The target is a bacterial cupin: MPKPLVNLNDVVFTDIEENGYYTSKRAQFSAAIGAKKLGYNLTELPPGKAQCPFHNHRAEEEMFLILEGEGELRYGDQRYKIRPHDVIACPTGDRSTAHQIINTGSTTMRYLSLSTLAEIEVCEYPDSDKIGVHADAPSPGVHKMFRAASTVDYYDGESTEPPLPRD

The starting binder is a nanobody (VHH): QVQLVESGGGLVQAGGSLRLSCAASGYEVGDYNSGWYRQAPGKERELVAGIPAFSDNTYYADSVKGRFTISRDNAKNTVYLQMNSLKPEDTAVYYCAAGAPGRKRPAYWGQGTQVTVSS

Predicted structure:
């Protein structure tokens, strides 16, 4: 059985993102200590940066716990100041539950990021009108990003003729 | 099922070069954050180089900057680590790992490949 604990000072950062404003690193330690239905990581966020775009989840509920640093939370149409020991609930929903944590301070922000884990997820990105679709199983999975306006009719591209009969 | 398979390790003299490969199956490498990690005996595993999903904005640990280059070939579904000017301190088991951006999923890990740099 894995040891069911780890100190956050000892975690290994596995996810490094350096994409301009979207700059962060995350340690995905939860599975290594035995988590099964929850995923959680430590996120470090430099001054002036965000980890991800403003988004909502249709399947995975999220929670954040601010450990160090100060910043802002965008949530729906609101902005909130955030500080150490703030706990943030991000339930599933539409754009009224969309959220983004921004380091508006002068030092590195650290926070614990947690979610439920779903086999299929739809994320929406209101700032850019995108929809992300994610399914890990069966392999190979589906991980695609679409403009929200790129819909097609259900029958578009489908044959209007029955298949040839088998003899 | 996802698999990551490292290759290209071996014994090399100080100052030499090696190219590690991480062949992925079960997902598209361009859609995931990828990284190379190493673990020397008695030491903790450390991130050496990273390349994010959908971007070529690479990351390098200070100890390898200017000597190592991470890259990705989407057509071959493979991530590479070019290691130049190797030092005995680079001796370790090297692992590739991948994680889905924007989700809190466990990372996928390879089995590792040994790199030994002799003086």
């Amino acid at each position: 059985m894995p040891k069911p604990l780890v100190n956050l000072n000892d975690v290994v950062f596995t996810d490094i993102e350096e994409n301009g404003y979207y700059t962060s690193k995350r340690a995905q330690f939860s599975a290594a200590i035995g988590a099964k239905k929850l995923g959680y990581n430590l996120t470090e966020l430099p001054p002036g940066k965000a980890q991800c775009p403003f988004h909502n989840h249709r399947a995975e509920e999220e929670m954040f716990l601010i450990l160090e640093g100060e910043g802002e939370l965008r949530y729906g149409d609101q902005r909130y100041k955030i500080r150490p020991h703030d706990v943030i609930a991000c339930p599933t929903g539409d754009r009224s539950t969309a959220h983004q944590i921004i380091n508006t301070g002068s030092t590195t922000m650290r926070y614990l990021s947690l979610s439920t884990l779903a086999e299929i997820e739809v994320c929406e990105y209101p700032d850019s009108d995108k929809i992300g679709v994610h399914a890990d199983a069966p392999s190979p999975g589906v991980h695609k990003m679409f403009r929200a306006a790129s819909t097609v009719d259900y029958y578009d591209g489908e044959s209007t003729e029955p298949p040839l009969p088998r003899d | 099922q996802v698999q990551l398979v490292e290759s290209g390790g071996g014994l090399v003299q100080a100052g030499g070069s090696l190219r590690l490969s991480c062949a992925a199956s079960g997902y598209e490498v361009g859609d995931y954050n990828s990284g190379w990690y190493r673990q020397a005996p008695g030491k903790e595993r450390e991130l050496v180089a990273g390349i994010p999903a959908f971007s070529d904005n690479t990351y390098y640990a200070d100890s390898v900057k200017g000597r190592f280059t991470i890259s990705r070939d989407n057509a071959k579904n493979t991530v590479y680590l070019q290691m130049n000017s190797l030092k005995p301190e680079d001796t370790a088991v090297y692992y590739c790992a991948a994680g889905a951006p924007g989700r809190k999923r466990p990372a996928y890990w390879g089995q590792g490949t040994q790199v030994t740099v002799s003086s």

The site spans several target strands and their adjoining loops. The nanobody's framework and CDR2 lie along target residues Val12 to Asn19, while CDR3 presents Arg103, Lys104 and Arg105 to an acidic patch formed by target Glu60, Glu62 and Asp136. Numbering runs sequentially along each chain, without an antibody scheme.

Every structure and outcome here comes from computation, not experiment. Each step mutates the best nanobody so far, called the template, and is compared with it.

## Step 1: Gly26Arg/Arg105Lys

In CDR1, Gly26 grazes target Ser139 and Pro140. Arg105 forms salt bridges with target Glu60 and Asp136, rests against Leu117 and hydrogen-bonds to the Ala118 backbone.

The variant is inferior by the score and cannot be placed reliably. Lysine keeps the charge but may fail to reach as many partners as arginine's broad guanidinium group.

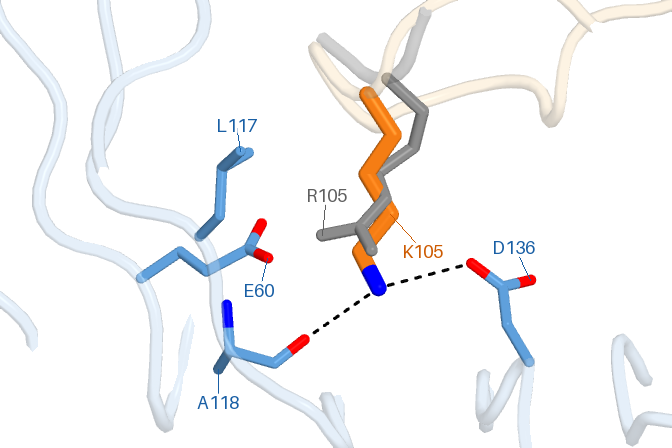
Arg105Lys near target Glu60 and Asp136, with the old side chain gray, the new one orange and target residues blue. Here and below, any dashes link polar atoms that lie close in one sampled model; the text follows the consensus of the predictions, so the two can differ.

## Step 2: Pro101Asp/Arg103Tyr

In CDR3, Pro101 brushes target Glu17 and Arg26, while Arg103 pairs with target Glu60 and Asp136 and leans on His134.

By the score, this design is far inferior, and its pose is uncertain. Removing a positive charge and adding a negative one probably suits the acidic patch poorly.

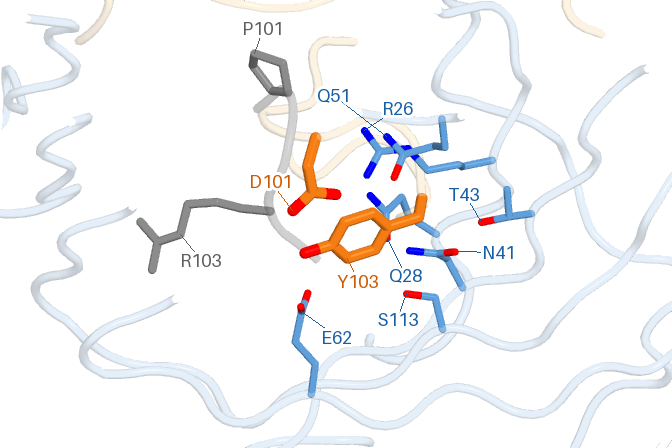
Pro101Asp/Arg103Tyr laid onto the template's pose, near target Arg26, Gln28 and Glu62.

## Step 3: Ala100Gln/Tyr108Arg

Also in CDR3, Ala100 lightly touches target Asp15 and Arg26, and Tyr108 has no lasting contact.

The result is comparable to the template, which stays. Gln100 hydrogen-bonds to target Asp136 and meets His143, but the binder shifts and loses hydrogen bonds elsewhere, perhaps cancelling the gain.

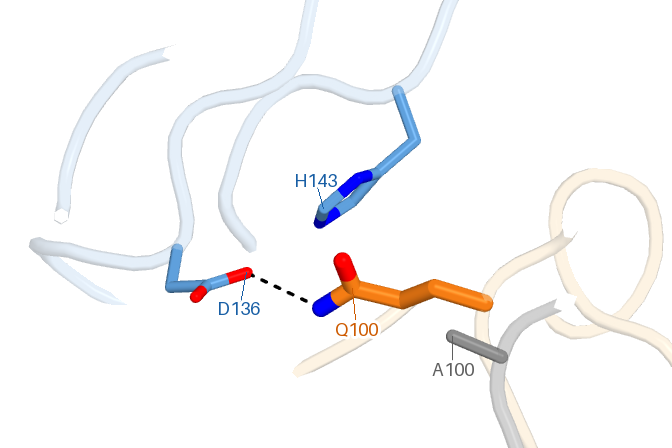
Ala100Gln with target Asp136 and His143.

## Step 4: Gly99Arg/Gly102Glu

These CDR3 glycines scarcely reach target Asp15 and Arg26, respectively.

The pair proves far superior by the score and is carried forward. Arg99 forms a salt bridge with target Asp15 and lies against Gln28; Glu102 hydrogen-bonds to target Tyr125 and contacts His134. The pose shifts, and binder Asp31 pairs with target Lys144. The side chains plausibly fill unused space and stiffen the loop, though their contributions cannot be separated.

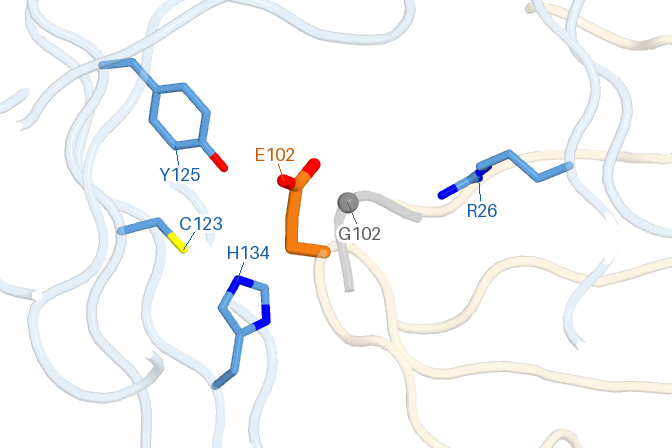
Gly102Glu with target Arg26, Tyr125 and His134.

## Step 5: Gly26Met/Tyr32Phe/Arg103Lys

Gly26 skims target Pro140 and Gly141, and Tyr32 in CDR1 hydrogen-bonds to target His143. Arg103 engages target Glu60, Asp136 and the Ala118 backbone.

The score rates this variant far inferior. Met26 reaches target Ser139, but Phe32 lacks the hydrogen-bonding hydroxyl, and Lys103 keeps only the bridge to target Glu60. The thinner polar network is a likely cause.

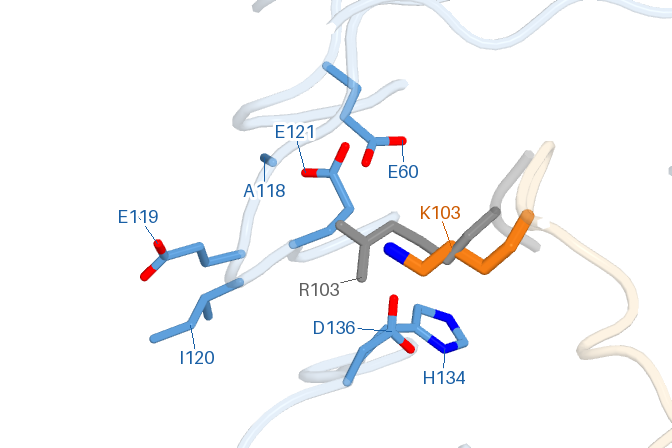
Arg103Lys with target Glu60, Ala118 and Asp136.

## Step 6: Arg99Met/Pro101Trp/Pro106Arg

Arg99 pairs with target Asp15, while CDR3's Pro101 and Pro106 rest on target His143 and Ala31, respectively.

This combination is far inferior by the score. Trp101 nestles against target Cys123, Tyr125, Gly132 and Met145, but Met99 cannot form the salt bridge and Arg106 finds no stable partner. Losing two prolines may also loosen the loop.

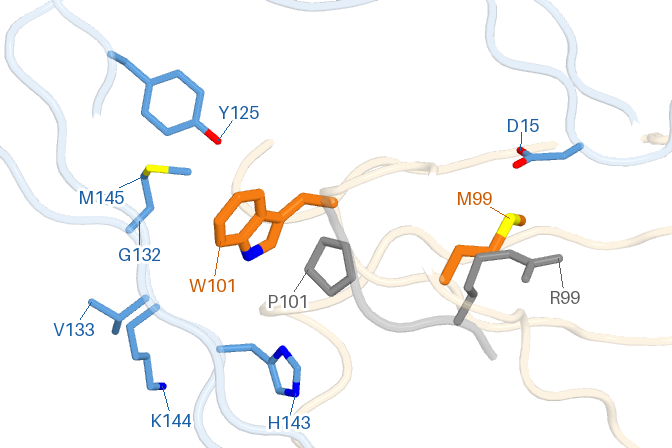
Arg99Met/Pro101Trp with target Asp15, Tyr125 and Met145.

## Step 7: Glu102Arg/Pro106Ala

Glu102 contacts target Tyr125 and His134, and Pro106 sits against target Ala31.

The score is essentially unchanged, so the template stays. Arg102 gives up those contacts and approaches positively charged target Arg26, while binder Asn57 gains a hydrogen bond to target Asn19. A negative charge at position 102 appears dispensable.

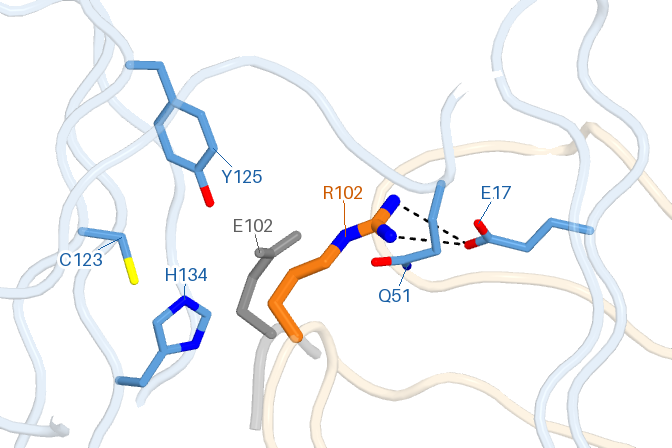
Glu102Arg with target Gln51, Tyr125 and His134.

## Step 8: Asp31Leu/Phe54Gln/Glu102Met

Asp31 in CDR1 pairs with target Lys144, and Phe54 in CDR2 covers target His143 through Met145. Glu102 hydrogen-bonds to target Tyr125.

The outcome is far inferior by the score. Leu31 loses the salt bridge, Gln54 hardly reaches target His143, and Met102 merely rests against target Tyr125. A looser hold on the target's His143 strand may be responsible, along with binder Arg103 losing target Asp136.

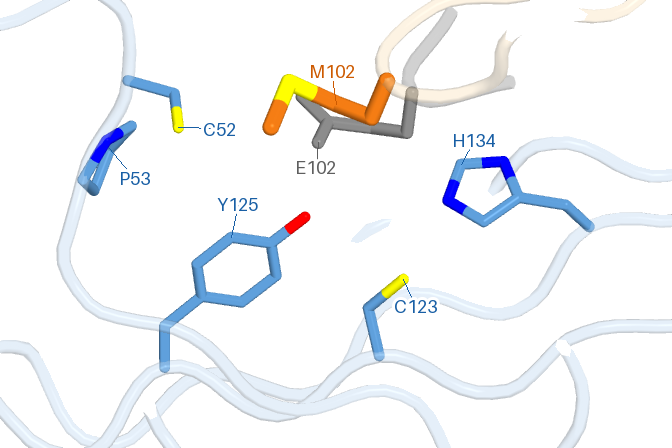
Glu102Met with target Tyr125 and His134.

## Step 9: Pro52Ile/Pro101His/Glu102Arg

Pro52 in CDR2 makes no consistent contact. Pro101 lies on target His143, and Glu102 meets target Tyr125 and His134.

Superior by the score, this design becomes the template. Ile52 packs against target Glu17, which His101 just brushes. Arg102 contacts target Gln51 and Cys52 despite nearby Arg26, and binder Arg105 regains a bridge to target Glu60 lost in step 4. Since Glu102Arg brought no net gain in step 7, the accompanying mutations probably matter.

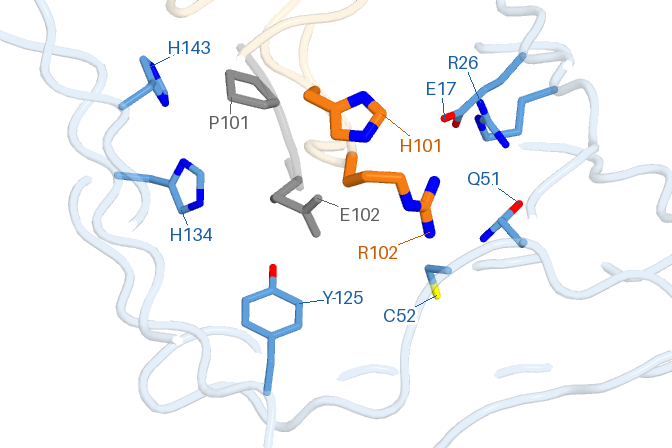
Pro101His/Glu102Arg with target Glu17, Arg26, Gln51 and Cys52.

## Step 10: Arg99Asn/Ala100Leu/Arg105Tyr

Arg99 now only grazes target Asp15 and Gln28. Ala100 touches target His143, and Arg105 bridges target Glu60 and Asp136.

By the score the variant is far inferior. With no trustworthy pose, contacts cannot explain this, although removing two positive charges facing acidic residues is a plausible cause.

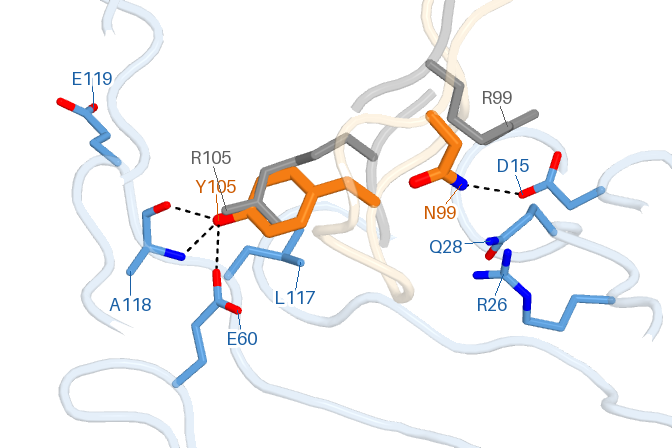
Arg99Asn/Arg105Tyr with target Asp15, Glu60 and Leu117.

## Step 11: Asp31Ser/Arg99Lys/Arg105Lys

Asp31 pairs with target Lys144, Arg99 skims target Asp15 and Gln28, and Arg105 holds target Glu60, Asp136, Leu117 and Ala118.

This set is inferior by the score. Lys99 gains a salt bridge to target Asp15, but Lys105 retains only target Asp136, and Ser31 trades its bridge for a hydrogen bond to the target's His143 backbone. As in step 1, charge alone seems insufficient at position 105.

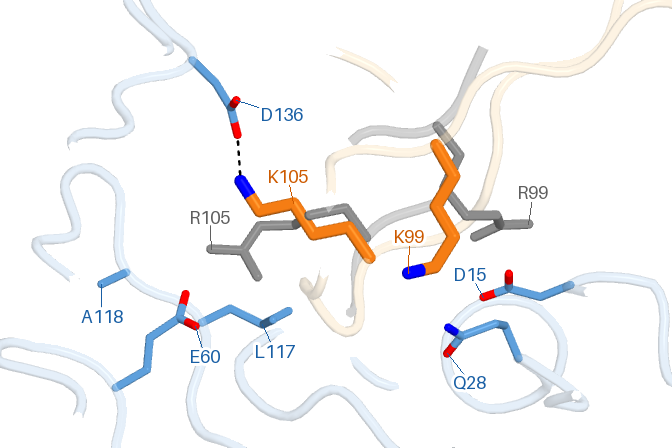
Arg99Lys/Arg105Lys with target Asp15, Glu60 and Asp136.

## Step 12: Asp31Thr/Asn57Gln

Asp31 bridges to target Lys144, and Asn57 in CDR2 hydrogen-bonds to target Asn19.

The score marks the pair as inferior. Gln57 preserves the hydrogen bond, while Thr31 settles on target His143 in a shifted pose. Either the missing salt bridge or glutamine's extra length could be the cost.

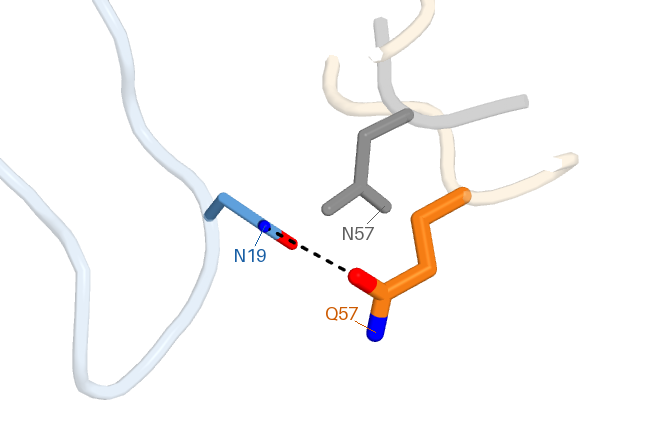
Asn57Gln with target Asn19.

## Step 13: Asp31Tyr/Thr58Lys/Pro106Thr

Asp31 again starts paired with target Lys144. Thr58 in CDR2 and Pro106 make glancing contact with target Glu18 and Ala31, respectively.

The design comes out far inferior by the score. Tyr31 hydrogen-bonds to target Lys144, while Lys58 and Thr106 remain peripheral. A neutral hydrogen bond may replace the charge pair poorly, and CDR3 also loses packing against target Gln51 and His134.

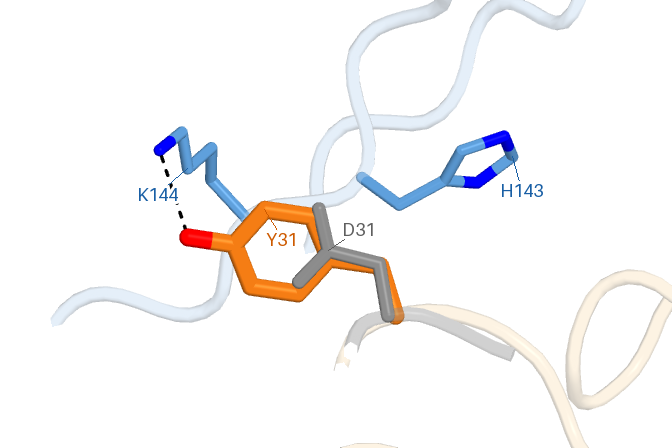
Asp31Tyr with target His143 and Lys144.

## Step 14: Tyr27Gly/Ile52Arg

Tyr27 in CDR1 brushes target Pro140, and Ile52 lies against target Glu17.

The variant scores about level with the template and is not adopted. Arg52 forms salt bridges with target Asp15 and Glu17 but sits near like-charged Arg26. Binder Arg103 loses target Asp136 and binder Arg105 loses target Glu60, so gains and losses may balance.

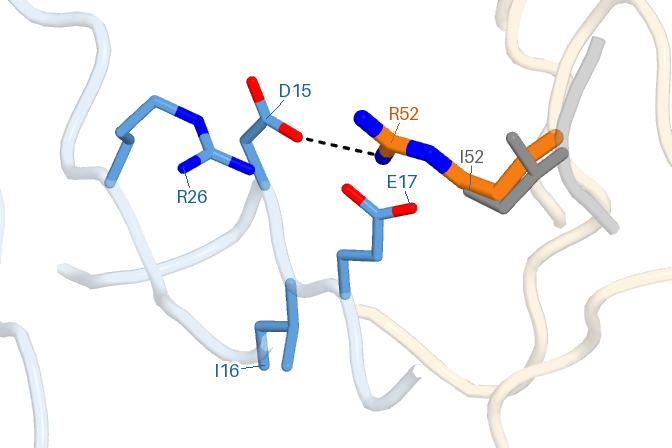
Ile52Arg with target Asp15, Glu17 and Arg26.

## Step 15: Arg103Leu/Arg105Trp

Both arginines bridge target Glu60 and Asp136 and hydrogen-bond to the Ala118 backbone.

Their replacement is far inferior by the score. Leu103 lies against target Arg26 and Gln51; Trp105 covers target Leu117 and Ala118 and hydrogen-bonds to Glu60. Binder Arg102 picks up a bridge to target Glu60, apparently too little to satisfy the acidic patch.

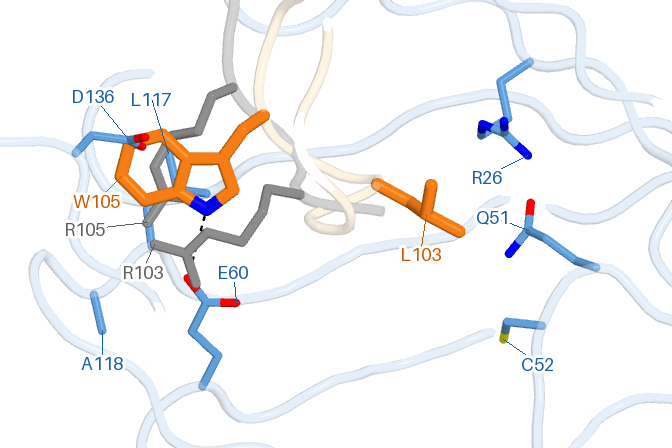
Arg103Leu/Arg105Trp with target Arg26, Glu60, Leu117 and Asp136.

## Step 16: Gly30Ser/His101Pro/Arg102Lys

Gly30 in CDR1 has no regular partner, His101 grazes target Glu17, and Arg102 rests on target Gln51 and Cys52.

The score places this variant as far inferior. Ser30 remains unengaged, and Pro101 and Lys102 touch the target only faintly. Lost packing at position 102 may contribute, but the contacts do not fully explain so large a drop.

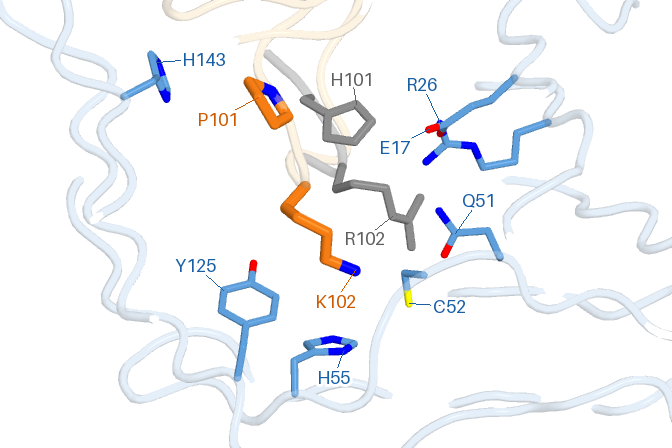
His101Pro/Arg102Lys with target Gln51, Cys52 and His143.

## What this target wants

The best design comes from step 9, carries Pro52Ile/Gly99Arg/Pro101His/Gly102Arg, and is far superior to the start by the score, with a confidently predicted interface.

Its sequence is: QVQLVESGGGLVQAGGSLRLSCAASGYEVGDYNSGWYRQAPGKERELVAGIIAFSDNTYYADSVKGRFTISRDNAKNTVYLQMNSLKPEDTAVYYCAARAHRRKRPAYWGQGTQVTVSS

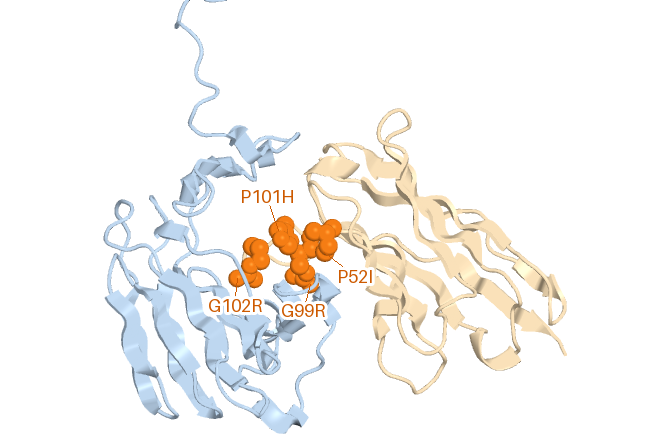
The final complex, with the target pale blue, the binder pale orange and side chains that differ from the start as orange spheres.

The predictions favor a basic CDR3, with Arg103 and Arg105 engaging target Glu60, Asp136 and the Ala118 backbone. Binder Lys104 pairs with target Glu62, and binder Tyr37, Leu47 and Tyr59 line the target's Thr14 to Glu18 strand, though none of these is varied.

At target His143 and Lys144, they favor an acidic binder residue at 31, a hydrogen-bonding tyrosine at 32 and an aromatic ring at 54. They also favor long side chains over glycine at binder positions 99 and 102, where 102 tolerates either charge, and a side chain at 52 that reaches target Glu17.

The changes to avoid are neutralizing binder Asp31 and replacing Arg103 or Arg105, even with lysine: every such variant is inferior by the score. Because mutations always come in groups here, each preference remains an inference about predicted binding.